# DUF551 domain-containing protein: antibody Fv design notes

Target, the DUF551 domain-containing protein from Eubacteriales: MEKFKETKEDGRWIPVAEGMPQKNCLYLITYENASGRHSDAAFYDPDPGAWFWDEEETQKVQRKILAWRPLPAPYQPEQ

Starting antibody Fv and first baseline, each chain (heavy, HC; light, LC) numbered sequentially: VH: QVQLQESGPGLVKPSQTLSLTCTVSAYSISEDDSLNWIRQHPGKGLEWIGYILYDGDTYYNPSLKSRVTISRDTSKNQFSLKLSSVTAADTAVYYCARLDLKEWSQSWGQGTTLTVSS VL: DIQMTQSPSSLSASVGDRVTITCRASQNIKKFLAWYQQKPGKVPKPLIYSASTLQSGVPSRFSGSGSGTDFTLTISSLQPEDVATYFCHQFLDFEWTFGAGTKLELK

Predicted structure:
Amino acid sequence: MEKFKETKEDGRWIPVAEGMPQKNCLYLITYENASGRHSDAAFYDPDPGAWFWDEEETQKVQRKILAWRPLPAPYQPEQ
Amino acid sequence: QVQLQESGPGLVKPSQTLSLTCTVSAYSISEDDSLNWIRQHPGKGLEWIGYILYDGDTYYNPSLKSRVTISRDTSKNQFSLKLSSVTAADTAVYYCARLDLKEWSQSWGQGTTLTVSS
Amino acid sequence: DIQMTQSPSSLSASVGDRVTITCRASQNIKKFLAWYQQKPGKVPKPLIYSASTLQSGVPSRFSGSGSGTDFTLTISSLQPEDVATYFCHQFLDFEWTFGAGTKLELK
Repeated sequence: MEKFKETKEDGRWIPVAEGMPQKNCLYLITYENASGRHSDAAFYDPDPGAWFWDEEETQKVQRKILAWRPLPAPYQPEQ
Repeated sequence: QVQLQESGPGLVKPSQTLSLTCTVSAYSISEDDSLNWIRQHPGKGLEWIGYILYDGDTYYNPSLKSRVTISRDTSKNQFSLKLSSVTAADTAVYYCARLDLKEWSQSWGQGTTLTVSS
Repeated sequence: DIQMTQSPSSLSASVGDRVTITCRASQNIKKFLAWYQQKPGKVPKPLIYSASTLQSGVPSRFSGSGSGTDFTLTISSLQPEDVATYFCHQFLDFEWTFGAGTKLELK
């Protein structure tokens, strides 16, 4: 029985305090610096539990990530 | 390329605030560069104190966080360390260092000795 | 935080020997590890970045290997000028940590 499957809340930001991503892939992220809050994209690798700017994991994100969310579903044409 | 030089008082009395300055000369400082303070106690290994990012965000060693402030003065191309309430245990050589994780390059200052003594 | 266990704490070797120094991280740090050489009274000198990338100007007898948790610095043929203390350093997380060092001496 999987507790996180009951509903889909597409578009919701997930604060890092509530949980971290489970897959090694690209996510949307929120970070904060002196000029305010910003949106971006970054890769999360659950082992070692770190964020990277690149898929090859050569450029570590050196600032705190506040929240994340999955990428939206890809465009699906009808018909 | 990037050159760093520490300056400070050399001798500080217990309970005072240690204040050190690192002067940076650089061609291009990346917004992702970290400007670090590291220290080395006599006969011991290295201890990271903290870093400041180009935009002012700071990250500190949890064991020192309550006593540490790192700041920068962009008009003077400097960044500084303040360590409050010093004791003899804070006697060390203090280094400043720049690290660029995108280019994996490092520049270290020569170190400045700080002694805490009555 | 990530603990770095460095071994041995000291060793003696002869000129021409192959020398191996190790570091173990308490958790996966991928390749975010550097090696430094420090001679008495001098600032630490970077030798190797990204676990295995040799710093420009460092002799080719130095090499690094490993990823994840187990890392090795190797000197293929020890020279007298290699007498120094060697440190590893992880910088995966925000709290950077160093190994305790390995003092290398000539026999």

Every structure here, and every gain, loss or tie in binding, is a computed estimate, not a measurement.

## CDR-H2, the tip of CDR-H3, and LC 94

In this binder, HC Y51F/HC Y59V/LC F94W is predicted not to alter binding, so the baseline stays. In CDR-H2, Y51 makes a side-chain hydrogen bond to the backbone of the target's Q62; F51 can only pack on Q62. Y59 packs on the target's R63 and hydrogen-bonds to the backbone of K64, while V59 has just a faint contact with K64. In CDR-L3, F94 lies across Q62, R63 and K64, and W94 keeps only K64. A new contact between HC S34 and Q62 may offset part of this, but with three changes at once the balance can't be divided up.

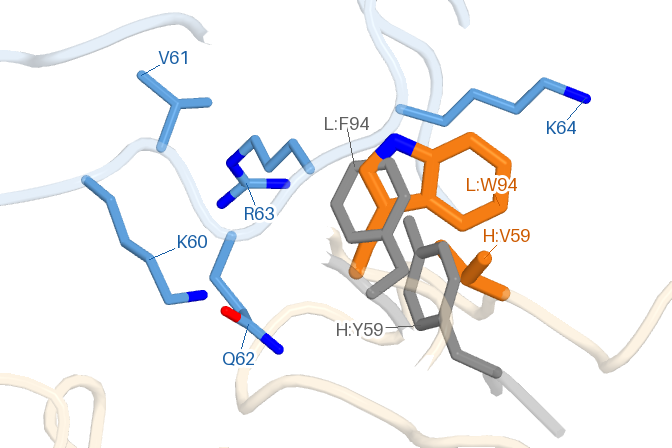
Close-up of LC F94W and HC Y59V beside target residues Q62, R63 and K64, with old side chains in gray, new ones in orange and the target in blue. The close-ups each come from a single predicted structure, whose polar contacts are dashed; the text follows the consensus of the predictions, so the two can differ.

By the model's reckoning, the HC Y59T/HC L101Q variant is as good a binder as the baseline, which is kept. T59, like V59, is left with a faint contact to the target's K64. At the tip of CDR-H3, L101 packs on K60 and Q62; Q101 holds on to Q62 alone. Nearby, HC W104 gains packing on Q59 and K60, which may make up for some of the loss.

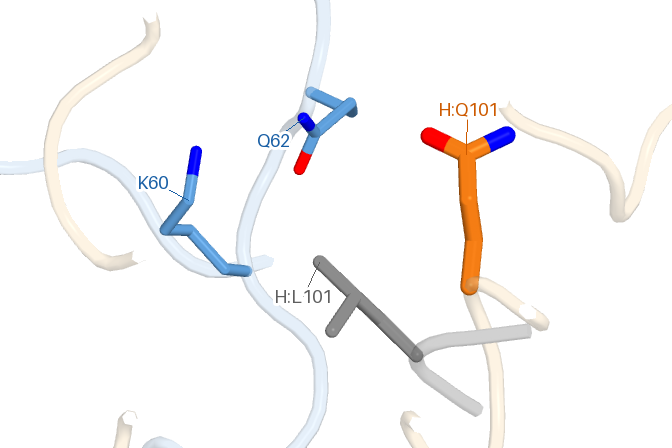
Close-up of HC L101Q beside target residues K60 and Q62.

Flagging HC L101I/LC F94Y: probably looser than the baseline, which stays. I101 keeps its packing on the target's Q62 but loses K60, and Y94 keeps K64 but loses Q62 and R63. Q101 and W94 show the same losses in the two designs above, and both of those hold level. The contacts therefore don't explain this drop, and neither change can be singled out.

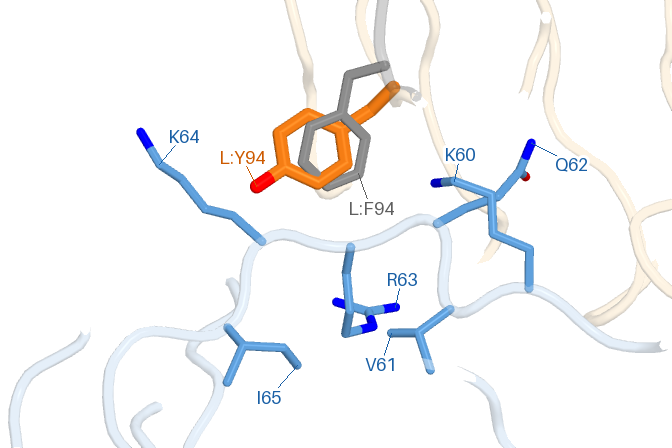
Close-up of LC F94Y beside target residues Q62, R63 and K64.

## LC 92 and 93, and HC 102

Given LC L92V, the model would expect binding that is diminished, and the baseline stays. L92, in CDR-L3, packs on a greasy patch of the target formed by P48, A50 and F52, and its backbone hydrogen-bonds to K60. V92 keeps the backbone bond and the packing on P48 but loses A50 and F52. This is a single change, so the drop belongs to it. The likely reason is size: valine is the smaller side chain and covers less of the patch.

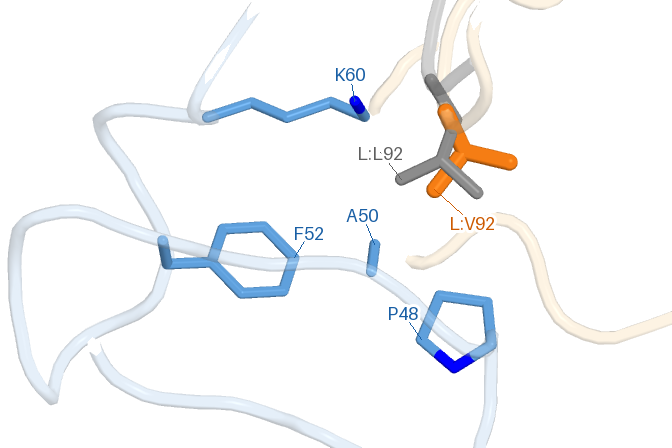
Close-up of LC L92V beside target residues P48, A50, F52 and K60.

When HC K102W is introduced into the baseline, predicted binding is left essentially unchanged, and the baseline stays. K102, in CDR-H3, packs on the target's Q59. W102 does the same and adds a backbone hydrogen bond to Q59. HC W104 also picks up packing on Q59 and K60, while LC L92 loses F52. Swapping a charged chain for a large aromatic one seems to matter little here, perhaps because Q59 is uncharged and can lie against either.

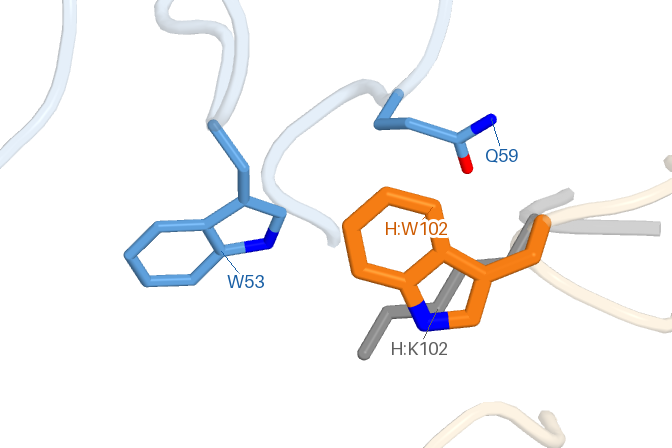
Close-up of HC K102W beside target residues W53 and Q59.

In this binder, LC D93E is predicted to boost binding, and E93 is carried into the new baseline. Residue 93 is in CDR-L3, where both aspartate and the slightly longer glutamate only graze the target's K60. The visible shifts are elsewhere: HC W104 gains packing on Q59 and K60, and HC K102 trades its packing on Q59 for a backbone hydrogen bond. W104 makes the same gains with K102W and no benefit follows, so the contacts leave this improvement largely unexplained.

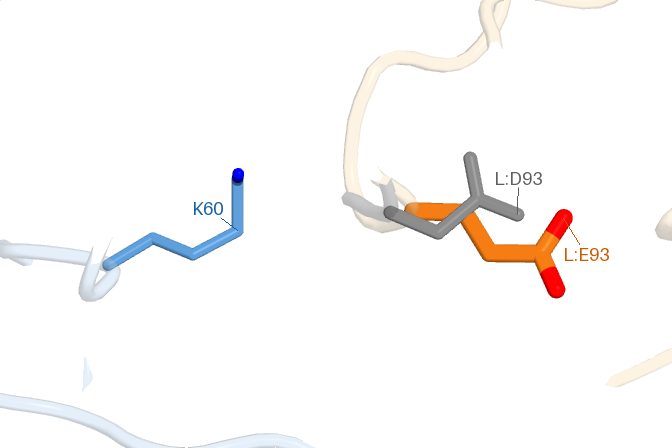
Close-up of LC D93E beside target residue K60.

## HC 59 and CDR-L1

By the model's reckoning, the HC Y59T variant is as good a binder as the baseline, which stays. Here the change is made alone. Y59 packs on the target's R63 and bonds to the backbone of K64, and T59 makes no steady contact at all. That a small side chain can drop both without penalty suggests these contacts add little to the predicted binding.

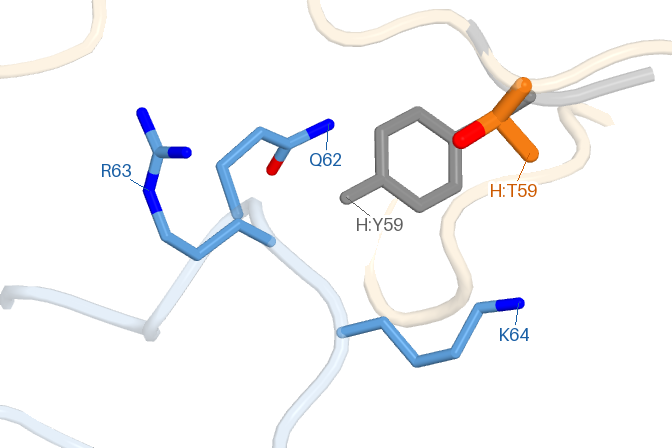
Close-up of HC Y59T beside target residues Q62, R63 and K64.

Flagging HC Y59F/LC N28L: probably far looser than the baseline, which stays. F59 loses the hydrogen bond to the backbone of the target's K64 but packs on Q62, R63 and K64. In CDR-L1, N28 hydrogen-bonds to the backbone of D47 and packs on D47 and P48; L28 only packs on D47. The salt bridge from HC D57 to R63 disappears too. Since T59 gives up more contact than F59 at no cost, suspicion falls on N28L, which puts a greasy side chain where a polar one was bonding. The pair was never separated, so this remains an inference.

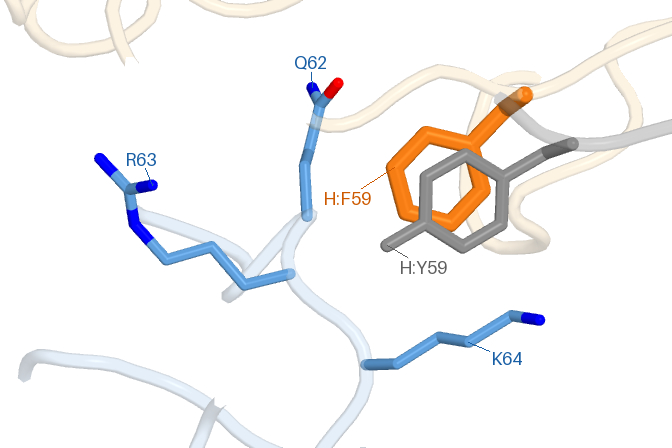
Close-up of HC Y59F beside target residues Q62, R63 and K64.

## CDR-H1 and HC 101

Given HC D32G/HC L101Q/LC E93S, the model would expect binding that is improved, and all three changes enter the baseline. HC 32, in CDR-H1, has no steady contact before or after, and LC 93 still only grazes the target's K60. The clearest difference is at HC 101: L101 packs on Q62 alone, whereas Q101 packs on Q59 and K60 and its side chain hydrogen-bonds to the backbone of K60. A polar side chain plausibly suits this polar stretch, though the gain belongs to the trio and Q101 came out level in its earlier pairing.

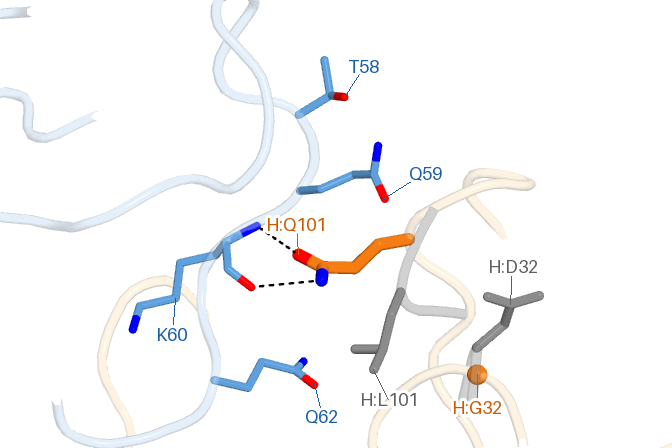
Close-up of HC L101Q and HC D32G beside target residues T58, Q59, K60 and Q62, with the old binder laid onto the new pose.

When HC S30T is introduced into the baseline, predicted binding is left essentially unchanged, and the baseline stays. This CDR-H1 residue has no steady contact with the target as serine or as threonine, so one extra methyl group has little to act on.

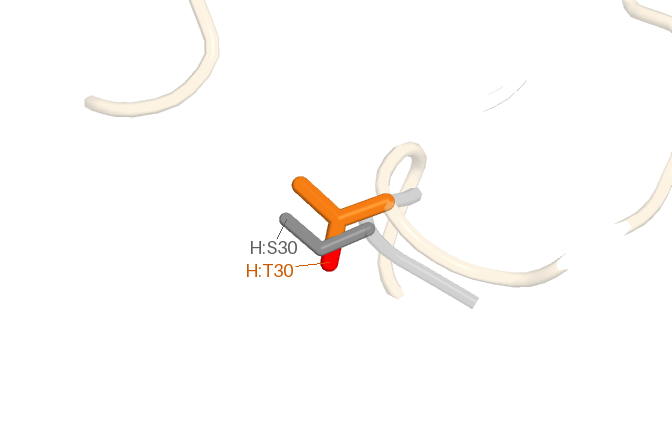
Close-up of HC S30T, with no target residue near enough to be drawn.

## The light-chain face: LC 30, 32, 92 and 93

In this binder, LC F32M/LC L92Y/LC S93W is predicted to reduce binding severely, and the baseline stays. F32, in CDR-L1, packs on the target's F52, E57, T58 and K60, next to L92 on P48 and F52. With the three changes the model finds no placement it can trust, so the new contacts can't be read. Replacing an aromatic ring and a well-fitted leucine while adding a bulky tryptophan may upset the packing, but the blame can't be shared out.

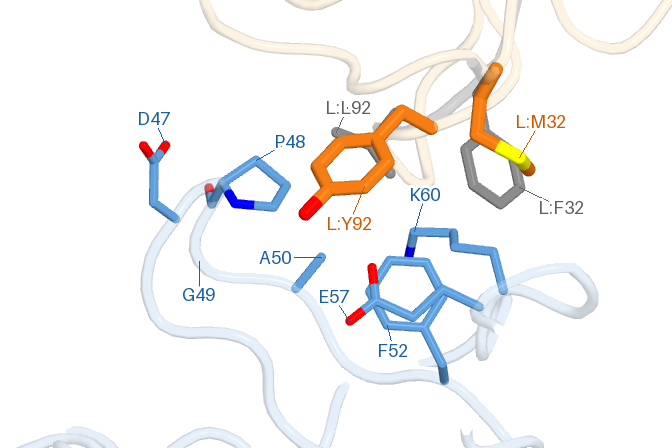
Close-up of LC F32M and LC L92Y near target residues P48, A50, F52, E57 and K60, with the variant laid onto the earlier design's pose.

By the model's reckoning, the LC K30V/LC W96Q variant is a stronger binder than the baseline, and both changes are carried forward. K30, in CDR-L1, forms salt bridges with the target's D45 and E57 and packs on P48; V30 keeps only the packing on P48. W96, in CDR-L3, has no steady contact, and neither does Q96. The backbone of LC S93 gains a hydrogen bond to K60. Losing two salt bridges would not usually help, so the contacts don't account for the gain, and it can't be assigned to either change.

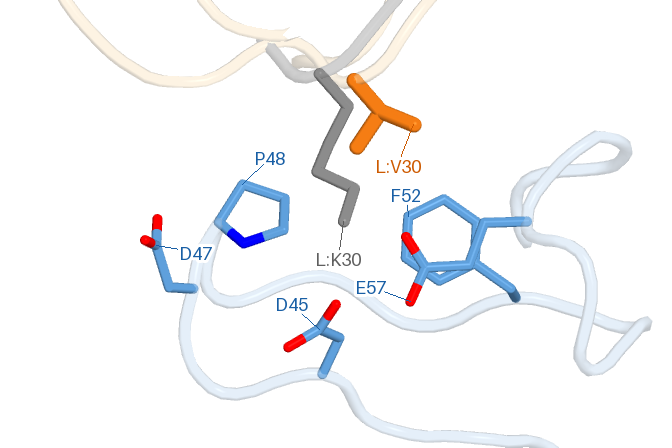
Close-up of LC K30V beside target residues D45, P48, F52 and E57.

## Outer loops and the LC 92 pocket

Flagging HC S28I/HC S105E: probably indistinguishable from the baseline, which stays. Residue 28 is in CDR-H1 and 105 in CDR-H3, and neither touches the target steadily in either form. A greasy side chain and a charged one both seem tolerated at this distance.

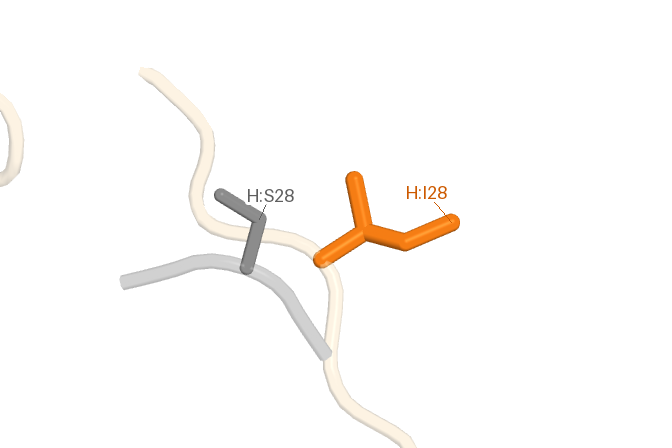
Close-up of HC S28I, with no target residue near enough to be drawn.

Given LC L92F/LC S93D, the model would expect binding that is diminished, and the baseline stays. F92 still packs on the target's P48 and keeps its backbone bond to K60, but it trades F52 for A50 and K60. D93 loses the backbone hydrogen bond that S93 makes to K60, and LC N28 and LC F91 each lose a hydrogen bond as well. The larger ring may fit the patch less well than leucine, though S93D could share the cost.

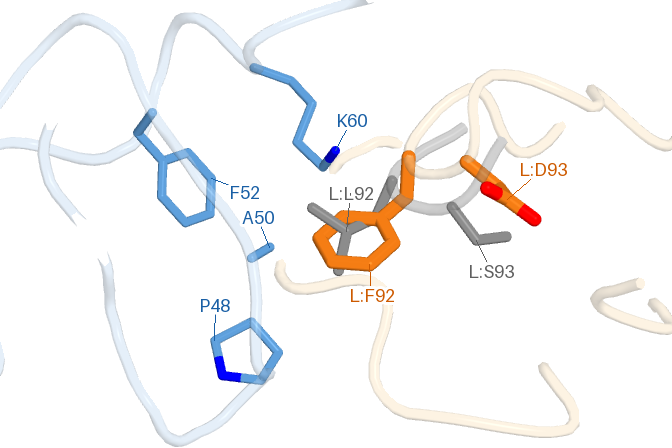
Close-up of LC L92F and LC S93D beside target residues P48, A50, F52 and K60.

When HC G32Q/HC K102Y is introduced into the baseline, predicted binding is left essentially unchanged, and the baseline stays. G32 only brushes the target's Q62, while Q32 makes a backbone hydrogen bond to it. HC S34 loses its own hydrogen bond to Q62, so one bond may simply replace another. At 102, lysine and tyrosine alike make only slight contact with Q59.

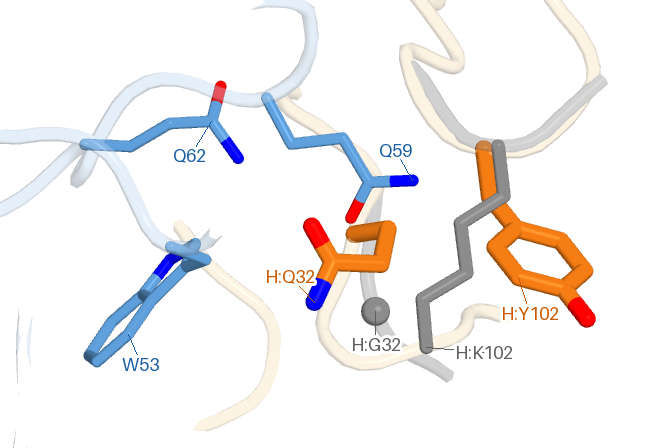
Close-up of HC G32Q and HC K102Y beside target residues W53, Q59 and Q62.

In this binder, HC Y54F/LC F32L/LC L92R is predicted to reduce binding drastically, and the baseline stays. Y54, in CDR-H2, just grazes the target's R63, while F32 and L92 cover the patch around P48 and F52. Again the model offers no placement it trusts. Arginine's charge is a poor match for a greasy patch, which may contribute, but the three changes were not tested apart.

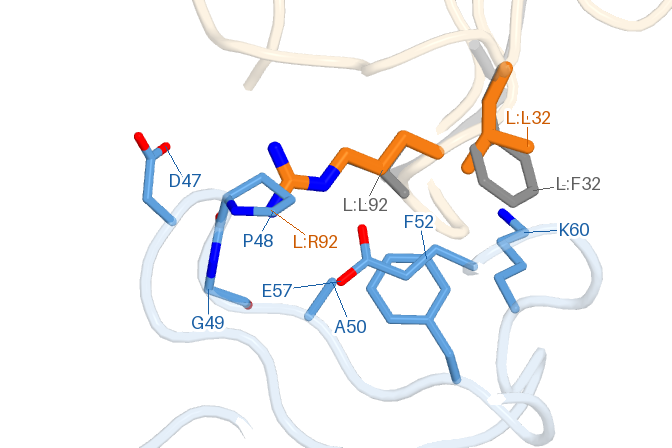
Close-up of LC F32L and LC L92R near target residues P48, A50, F52, E57 and K60, with the variant laid onto the earlier design's pose.

The best design overall is therefore the baseline set by LC K30V/LC W96Q. It differs from the start by HC D32G, HC L101Q, LC K30V, LC D93S and LC W96Q, and is predicted to bind far better, with a confidently modelled interface: VH: QVQLQESGPGLVKPSQTLSLTCTVSAYSISEGDSLNWIRQHPGKGLEWIGYILYDGDTYYNPSLKSRVTISRDTSKNQFSLKLSSVTAADTAVYYCARLDQKEWSQSWGQGTTLTVSS VL: DIQMTQSPSSLSASVGDRVTITCRASQNIVKFLAWYQQKPGKVPKPLIYSASTLQSGVPSRFSGSGSGTDFTLTISSLQPEDVATYFCHQFLSFEQTFGAGTKLELK

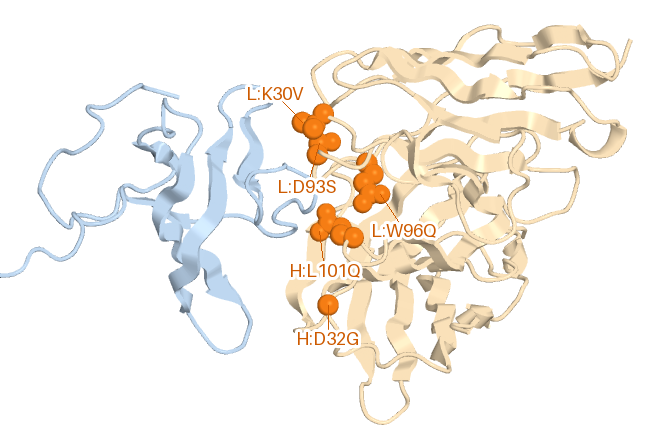
The whole final complex, with the target in pale blue, the binder in pale orange and the side chains that differ from the start as orange spheres.

## What this target wants from a binder

The predictions favor a greasy light-chain face against the target's P48, A50 and F52. Leucine at LC 92 is the best-supported choice: valine alone weakens binding, and the designs carrying phenylalanine, tyrosine or arginine all fall too. Phenylalanine at LC 32 looks worth keeping, since both designs that replace it fail badly, though always alongside a change at LC 92. Asparagine at LC 28 suits the polar edge at D47, with the doubt that its only replacement came with Y59F.

Along the target's stretch from Q59 to K64, the predictions favor polar contact. Glutamine at HC 101 is level in one combination and part of a gain in another. HC D55 and D57 pair with the positive R63 in the final model; neither was varied, so keeping them is sensible but untested. HC 59 and HC 102 are forgiving and offer room for other needs. At LC 94, tryptophan appears in a level design and tyrosine in a weaker one, so phenylalanine is the cautious choice.

At LC 93, glutamate improves on aspartate, and serine arrives with a further gain; tryptophan and a return to aspartate appear only in weaker designs. Valine at LC 30 is acceptable despite the lost salt bridges, at least together with W96Q. What to avoid, on these predictions, is shrinking, enlarging or charging LC 92, and disturbing several light-chain contact residues at once. Changes at HC 28, 30 and 105, away from the target, are expected to do little.